Point mutations in a minibinder against 5'-deoxynucleotidase

Target, 5'-deoxynucleotidase: MKAGDLIEFVEEIGKLKLIPRTGWRFHGIEAPESVADHSYRVALLAMVLGDMLLRRGVKLDMERLLRMAILHEIPEAKIGDVPFPAFRYLAEEIKEKAEREAVKSMTSKLEDLGEKYLELWTEFEERGSLEAKVIRAADKLELMIQVYEYEKIGYRNLDRFWVNPWNRRDFDVHPIVNELMKALEEKRKEIFKLERERGER

Starting minibinder: SKEEGRQAIALYRAISGAVNEAFDLGRFDVDPARRRRIIERYAERILSEPELQVYSEDLLKRLLSLFLYGVDFDDQ

In silico complex, binder last:
Amino acid sequence: MKAGDLIEFVEEIGKLKLIPRTGWRFHGIEAPESVADHSYRVALLAMVLGDMLLRRGVKLDMERLLRMAILHEIPEAKIGDVPFPAFRYLAEEIKEKAEREAVKSMTSKLEDLGEKYLELWTEFEERGSLEAKVIRAADKLELMIQVYEYEKIGYRNLDRFWVNPWNRRDFDVHPIVNELMKALEEKRKEIFKLERERGER
Amino acid sequence: SKEEGRQAIALYRAISGAVNEAFDLGRFDVDPARRRRIIERYAERILSEPELQVYSEDLLKRLLSLFLYGVDFDDQ
């Protein structure tokens, strides 16, 4: 494994900084966050959730959690980010194949280190471990926080995110996630309470 | 398989490119009749690539409708 191979890997991952979270564009958000922006906050939330679970006596591998969280969006560097389609099953199979081959390709020159990164990403994708489930919850929570933040600065027509049960499907990993979501919903109510009091709509 | 994975990368990249091109050219917020023409045009472009001809036109139209407009192609 050459030093240049490591640089090429890091350079490829850096493309995430240039890839917009395209789903926001469907809601009139012309300059949305990047995939890298989203990925960083998912990793932060995964760390916070992991720490809270450890404090409550839940057995968790924090190092594996953090490594997996850092790696979870890397296939987007090759395939881009497109909105989640209404026909989930059809798109999911094709997306999974593309993502897996992208990760294999990106890690192919890293020898056993690349095999480890592929293993961690695969564990995340398969949702089988507690660590993977925590990251899935963090991913959805990050999405919902971002929706709230866009609403806070005046964007509207985002109600679909709040009523879509798919955006909460991973929250059963631990009650703390639903506690955080409930707190977020209360903050959201304050936005619209203030608008009603000011006569804004 | 590895070949299937590479075909899926090529397909997903082509769809991602179509989505971003549609935004850049103002093809996102258009009426349903124009949506169908745009979807059909992108599907034809994708199928013109030999490595993507393993995918049916019906599949591509459904994927493009979902990724561009969030709706079933047949329900537009």

All structures and binding effects described here are computed, not measured, and would have to be confirmed by experiment.

(1) L11K, in helix 1 of the binder, is computed to be unfavorable relative to the starting design. L11 rests against target I94, whereas the lysine variant cannot be placed reliably on the target. A charged side chain is probably a poor partner for the nonpolar isoleucine. The starting design remains the current lead.

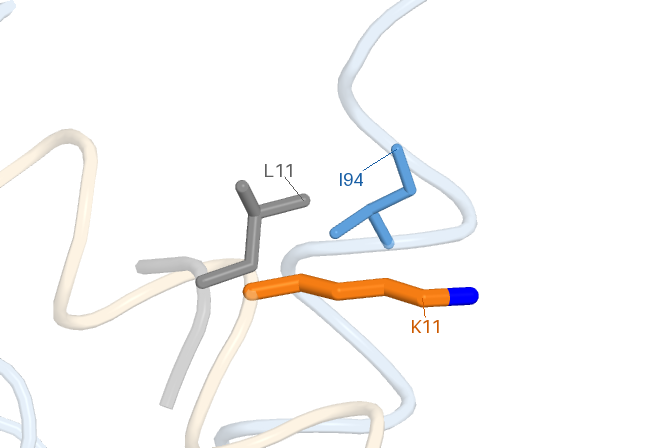
Binder mutation L11K beside target I94, with the old side chain in gray, the new one in orange and the target in blue. In every panel, a dashed line is a polar contact in that particular model; the description keeps to bonds found in a majority of the models.

(2) E4M, near the start of helix 1, underperforms in silico and is set aside. Binder E4 only grazes target K97, and the methionine variant has no dependable binding mode. So faint a contact does not explain the result, although this position may prefer a polar side chain.

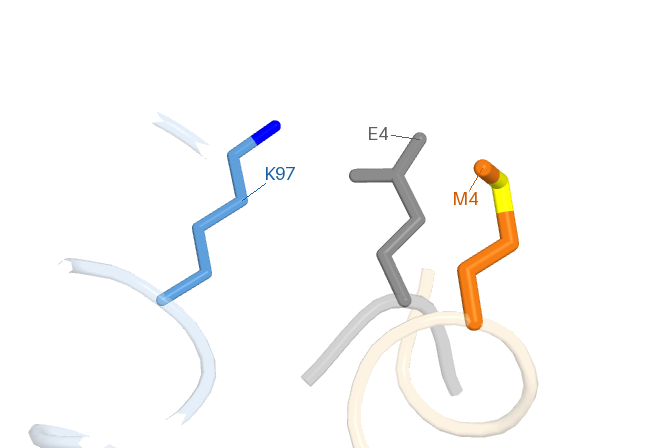
Binder mutation E4M with target K97.

(3) The loop mutation F28D outperforms the current lead in silico and replaces it. Binder F28 lies against target F26, while the aspartate makes no lasting contact with the target. Elsewhere, binder Y12 gains target I94 and binder F67 leaves target A91. The benefit therefore seems indirect, perhaps because removing the ring lets the binder settle differently.

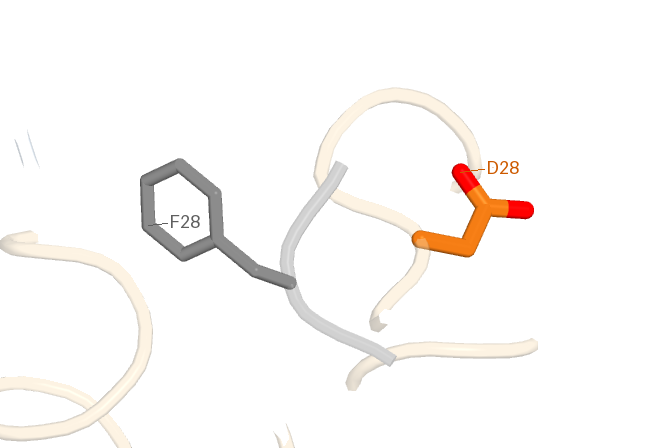
Binder mutation F28D, with the earlier binder superimposed on the new pose.

(4) S16Y, in helix 1, is predicted to destabilize the complex, so the serine stays. Binder S16 lightly brushes target I79, G80 and D81, while the tyrosine presses against target I19, G80 and D81. Binder R13 is no longer near the like charge of target K78, but binder N20 loses its hydrogen bond to target T22. A bulky ring against this target loop may shift the helix enough to cost more than the added packing returns.

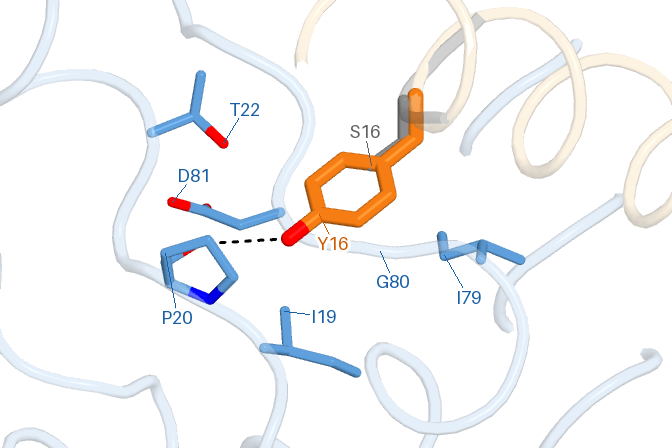
Binder mutation S16Y among target I19, P20, T22, I79, G80 and D81.

(5) N20Y, one turn further along helix 1, is computed to be strongly unfavorable and is not kept. Binder N20 hydrogen-bonds to target T22 and R25, and with tyrosine there the geometry of the complex becomes uncertain. The short amide can both donate and accept hydrogen bonds, and a large aromatic side chain probably cannot serve the same partners in the same space.

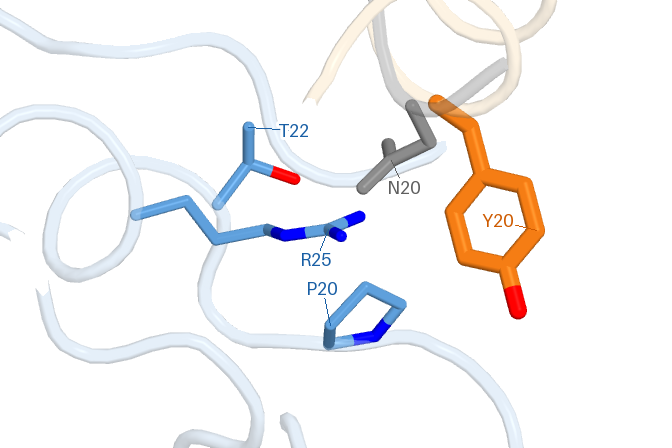
The N20Y variant superimposed on the earlier design's pose, with target P20, T22 and R25.

(6) With E4Q in helix 1, predicted binding is essentially unchanged. In the current lead, binder E4 forms a salt bridge with target K97, which the glutamine scarcely reaches. New hydrogen bonds join binder Y12 and S16 to the backbone of target V82 and I79, respectively, and the binder N20 backbone to target R25. Packing is lost between binder I9 and target I79, and between binder Y12 and target I94. The salt bridge appears dispensable, or its loss is offset. E4 is retained.

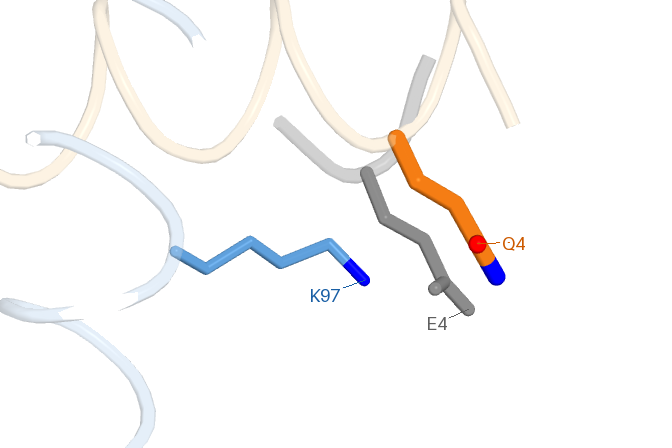
Binder mutation E4Q next to target K97.

(7) Y12R, in helix 1, underperforms by a wide margin in silico, and the current lead stands. Binder Y12 is surrounded by target I79, V82, F87, I94 and K95, whereas the arginine variant yields no trustworthy arrangement. Burying a positive charge in this largely nonpolar pocket, beside a lysine, is likely to be costly.

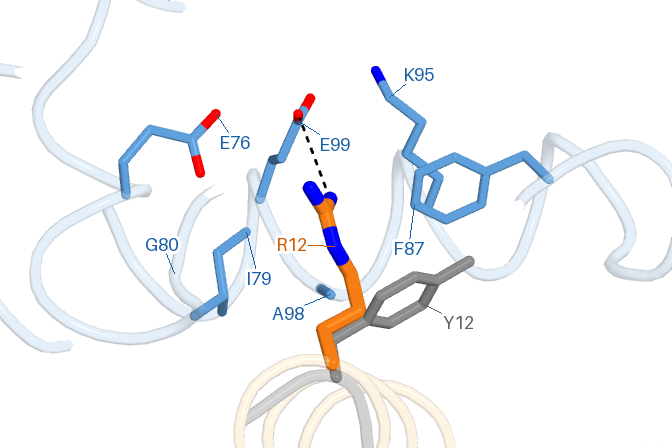
Binder mutation Y12R with target E76, I79, G80, F87, K95, A98 and E99.

(8) L63Y, in helix 3, is predicted to destabilize the complex severely and is dropped. Binder L63 meets target L90 in a nonpolar contact between two leucines. With tyrosine, the binder's position on the target is poorly defined. The longer, rigid ring and its hydroxyl may not fit a space suited to an aliphatic side chain.

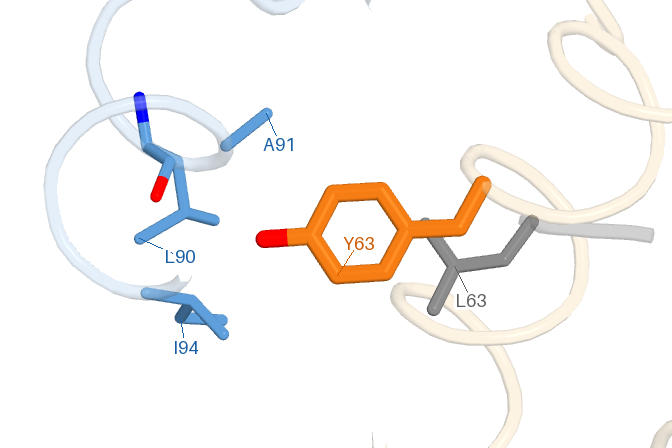
Binder mutation L63Y near target L90, A91 and I94.

(9) F67A, in helix 3, is computed to be strongly favorable and joins F28D in the current lead. Binder F67 leans on target V82, P83 and A86, while the alanine only skims these residues and target F26. Since this step gives up direct packing, the ring may have been acting as a wedge that kept the rest of the binder from seating well.

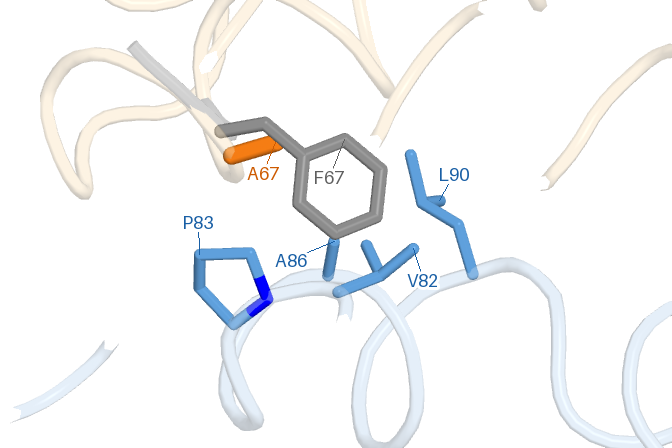
Binder mutation F67A with target V82, P83, A86 and L90.

(10) L63V, in helix 3, performs on a par with the current lead in silico. Binder L63 now contacts target L90 and A91, and the valine contacts target F87 and L90. Binder L11 and Y12 gain target L90, and binder V19 gains target V82. In exchange, binder A8, Y12 and S16 lose target K97, V82 and G80, respectively. The smaller aliphatic residue seems to redistribute the packing without net benefit, and L63 stays.

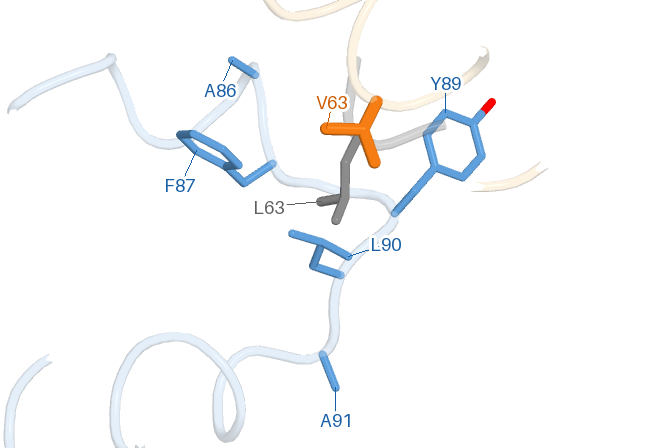
Binder mutation L63V among target A86, F87, Y89, L90 and A91.

(11) A67V, in helix 3, is computed to be unfavorable, so the alanine is kept. The valine packs against target V82, which the alanine merely approaches, but binder S16 loses its contact with target G80. Even a modest, branched addition here may hold the binder away from the target loop. Valine is also less suited to a helix than alanine.

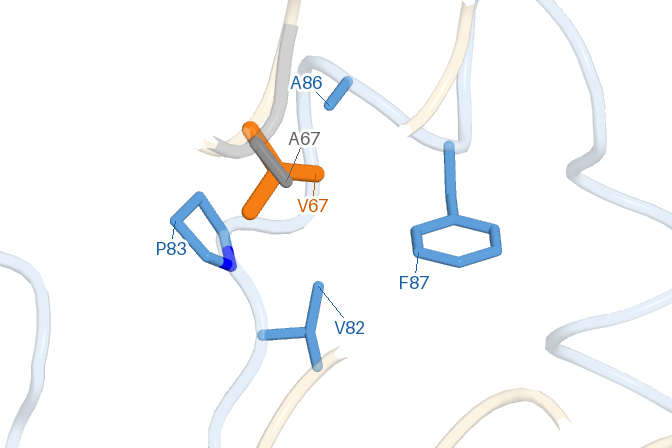
Binder mutation A67V facing target V82, P83, A86 and F87.

(12) F23Y, late in helix 1, underperforms the current lead in silico and is not adopted. Binder F23 lies across target R25 and F26. The tyrosine keeps R25 and hydrogen-bonds to its backbone, but gives up F26. Binder R13 moves from the like charge of target K78 to pack against target I79, while binder S16 loses target G80 and binder N20 loses its bond to target T22. The new hydrogen bond apparently does not repay these losses.

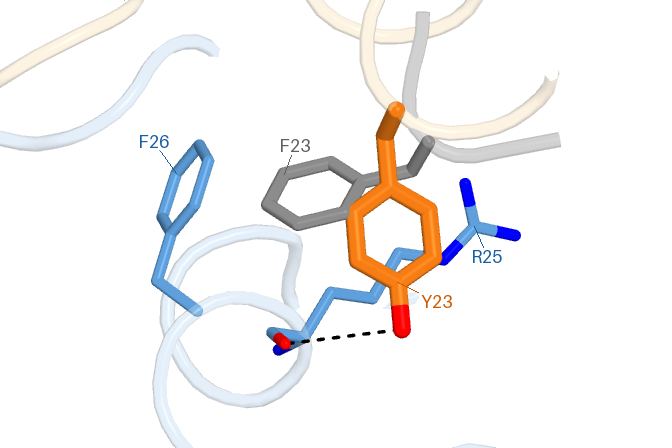
Binder mutation F23Y with target R25 and F26.

(13) At the same position, F23W is predicted to destabilize the complex. The tryptophan contacts target T22 and R25 instead of R25 and F26. Binder N20 loses its hydrogen bond to target T22, binder D24 its salt bridge with target R25, and binder R27 its contact with target F26. Although binder R13 gains target I79 and binder L63 gains target A86, the larger ring probably disturbs the neighboring polar network. F23 is retained.

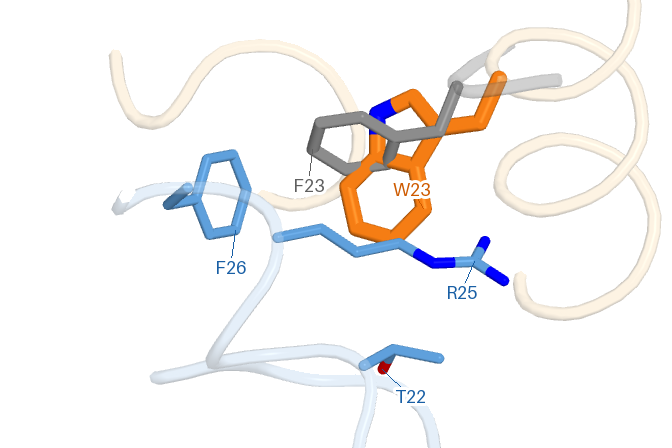
Binder mutation F23W beside target T22, R25 and F26.

(14) Y12L, in helix 1, is predicted to stabilize the complex and is carried forward with F28D and F67A. Like the tyrosine, the leucine contacts target I79, F87 and K95, but it trades target V82 for A98. Binder I9 also gains target K78, and binder L59 gains target L90. A compact side chain with no hydroxyl to bury may fit this pocket better and let the surrounding surfaces close in.

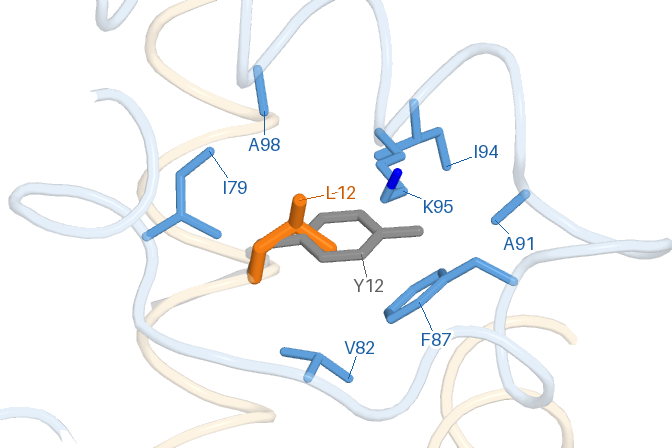
Binder mutation Y12L among target I79, V82, F87, A91, I94, K95 and A98.

(15) A8W, in helix 1, is computed to be highly unfavorable and is discarded. Binder A8 nestles against target I94, K97 and A98, whereas the tryptophan lies on target L90 and I94. Binder L11 loses target I94, and binder L12 exchanges target K95 and A98 for V82. Binder R62 and L63 pick up target Y89. The pattern suggests that the indole pries apart helices that a methyl group allows to sit close together.

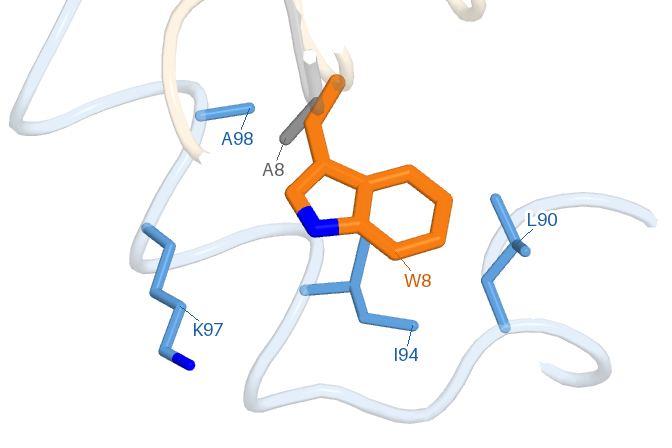
Binder mutation A8W with target L90, I94, K97 and A98.

(16) The computed effect of R6Q, in helix 1, is neutral, and the current lead is unchanged. Binder R6 makes only marginal contact with target E101. The glutamine packs against that glutamate and hydrogen-bonds to it, and binder A67 gains target F87. A hydrogen bond that competes with water may add little, particularly when it comes at the price of a complementary charge.

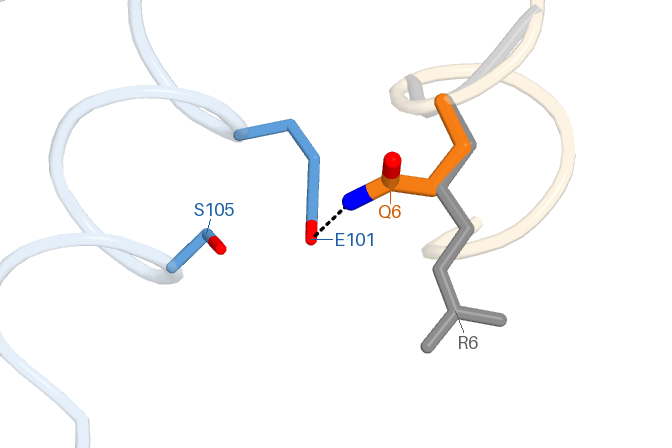
Binder mutation R6Q near target E101 and S105.

(17) A67L, in helix 3, underperforms in silico, leaving the alanine in place. The leucine replaces the alanine's glancing contacts with packing against target P83, P85 and A86. Binder L11 moves from target I94 to L90, binder L12 trades target K95 and A98 for V82, and binder L59 gains target Y89. The rearrangement resembles that in step 15, suggesting that bulk at position 67 draws helix 1 off its preferred seat.

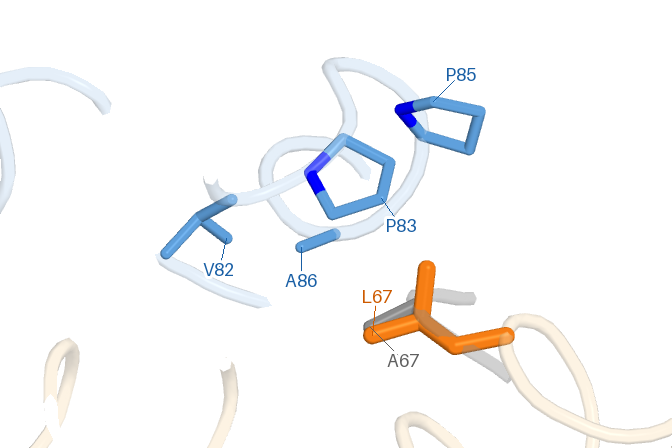
Binder mutation A67L facing target V82, P83, P85 and A86.

(18) L12M, in helix 1, makes no appreciable difference to predicted stability. The methionine keeps the leucine's contacts with target I79, F87 and K95 and reaches target V82 instead of A98, while binder I15 loses target F87. The pocket appears to accept either nonpolar side chain, and the current lead keeps L12.

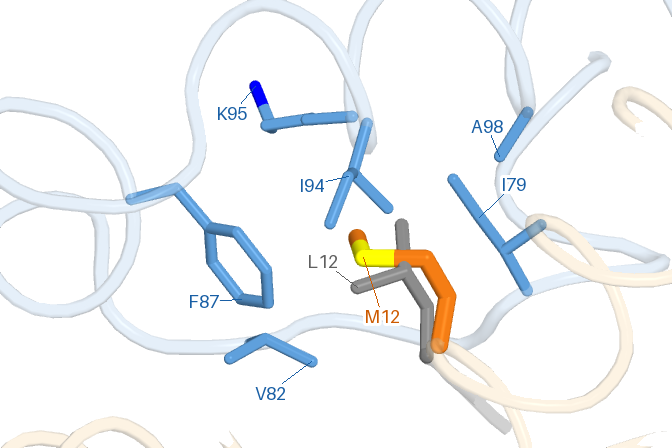
Binder mutation L12M among target I79, V82, F87, I94, K95 and A98.

The highest-ranked design in the series carries Y12L, F28D and F67A. It far outperforms the starting design in silico, and its interface is predicted with confidence.

Final minibinder: SKEEGRQAIALLRAISGAVNEAFDLGRDDVDPARRRRIIERYAERILSEPELQVYSEDLLKRLLSLALYGVDFDDQ

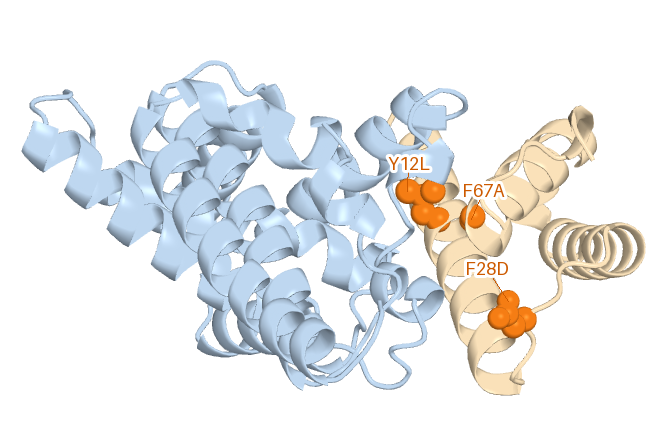
The whole final complex, with the target in pale blue, the binder in pale orange and the side chains that differ from the start as orange spheres.

The predictions favor a binder whose helix 1 lies close against the target's nonpolar surface around I79, F87, I94 and A98. Binder A8, I9, L11, L12 and I15 carry this contact. Position 8 is best kept small and position 11 nonpolar, while position 12 suits leucine or methionine. At binder position 16, opposite target G80, serine is preferred to tyrosine.

Further along the helix, the modelled interface centers on target T22, R25 and F26. Binder N20 supplies hydrogen bonds, D24 supplies a salt bridge, and F23 serves better than either larger aromatic residue. In helix 3, binder L59, R62, L63 and L66 gather around target L90. Position 63 takes leucine or valine, and position 67 favors alanine over every larger side chain tested. In the binder's loop, aspartate is preferred to phenylalanine at position 28, despite having no stable partner on the target.

The predictions argue against positive charge at binder positions 11 and 12, methionine at 4, and large aromatic rings at 8, 16, 20, 63 and 67. Against this target, an added local contact tends to be a poor trade if it disturbs the seating of helix 1 or the hydrogen bonds around target T22 and R25.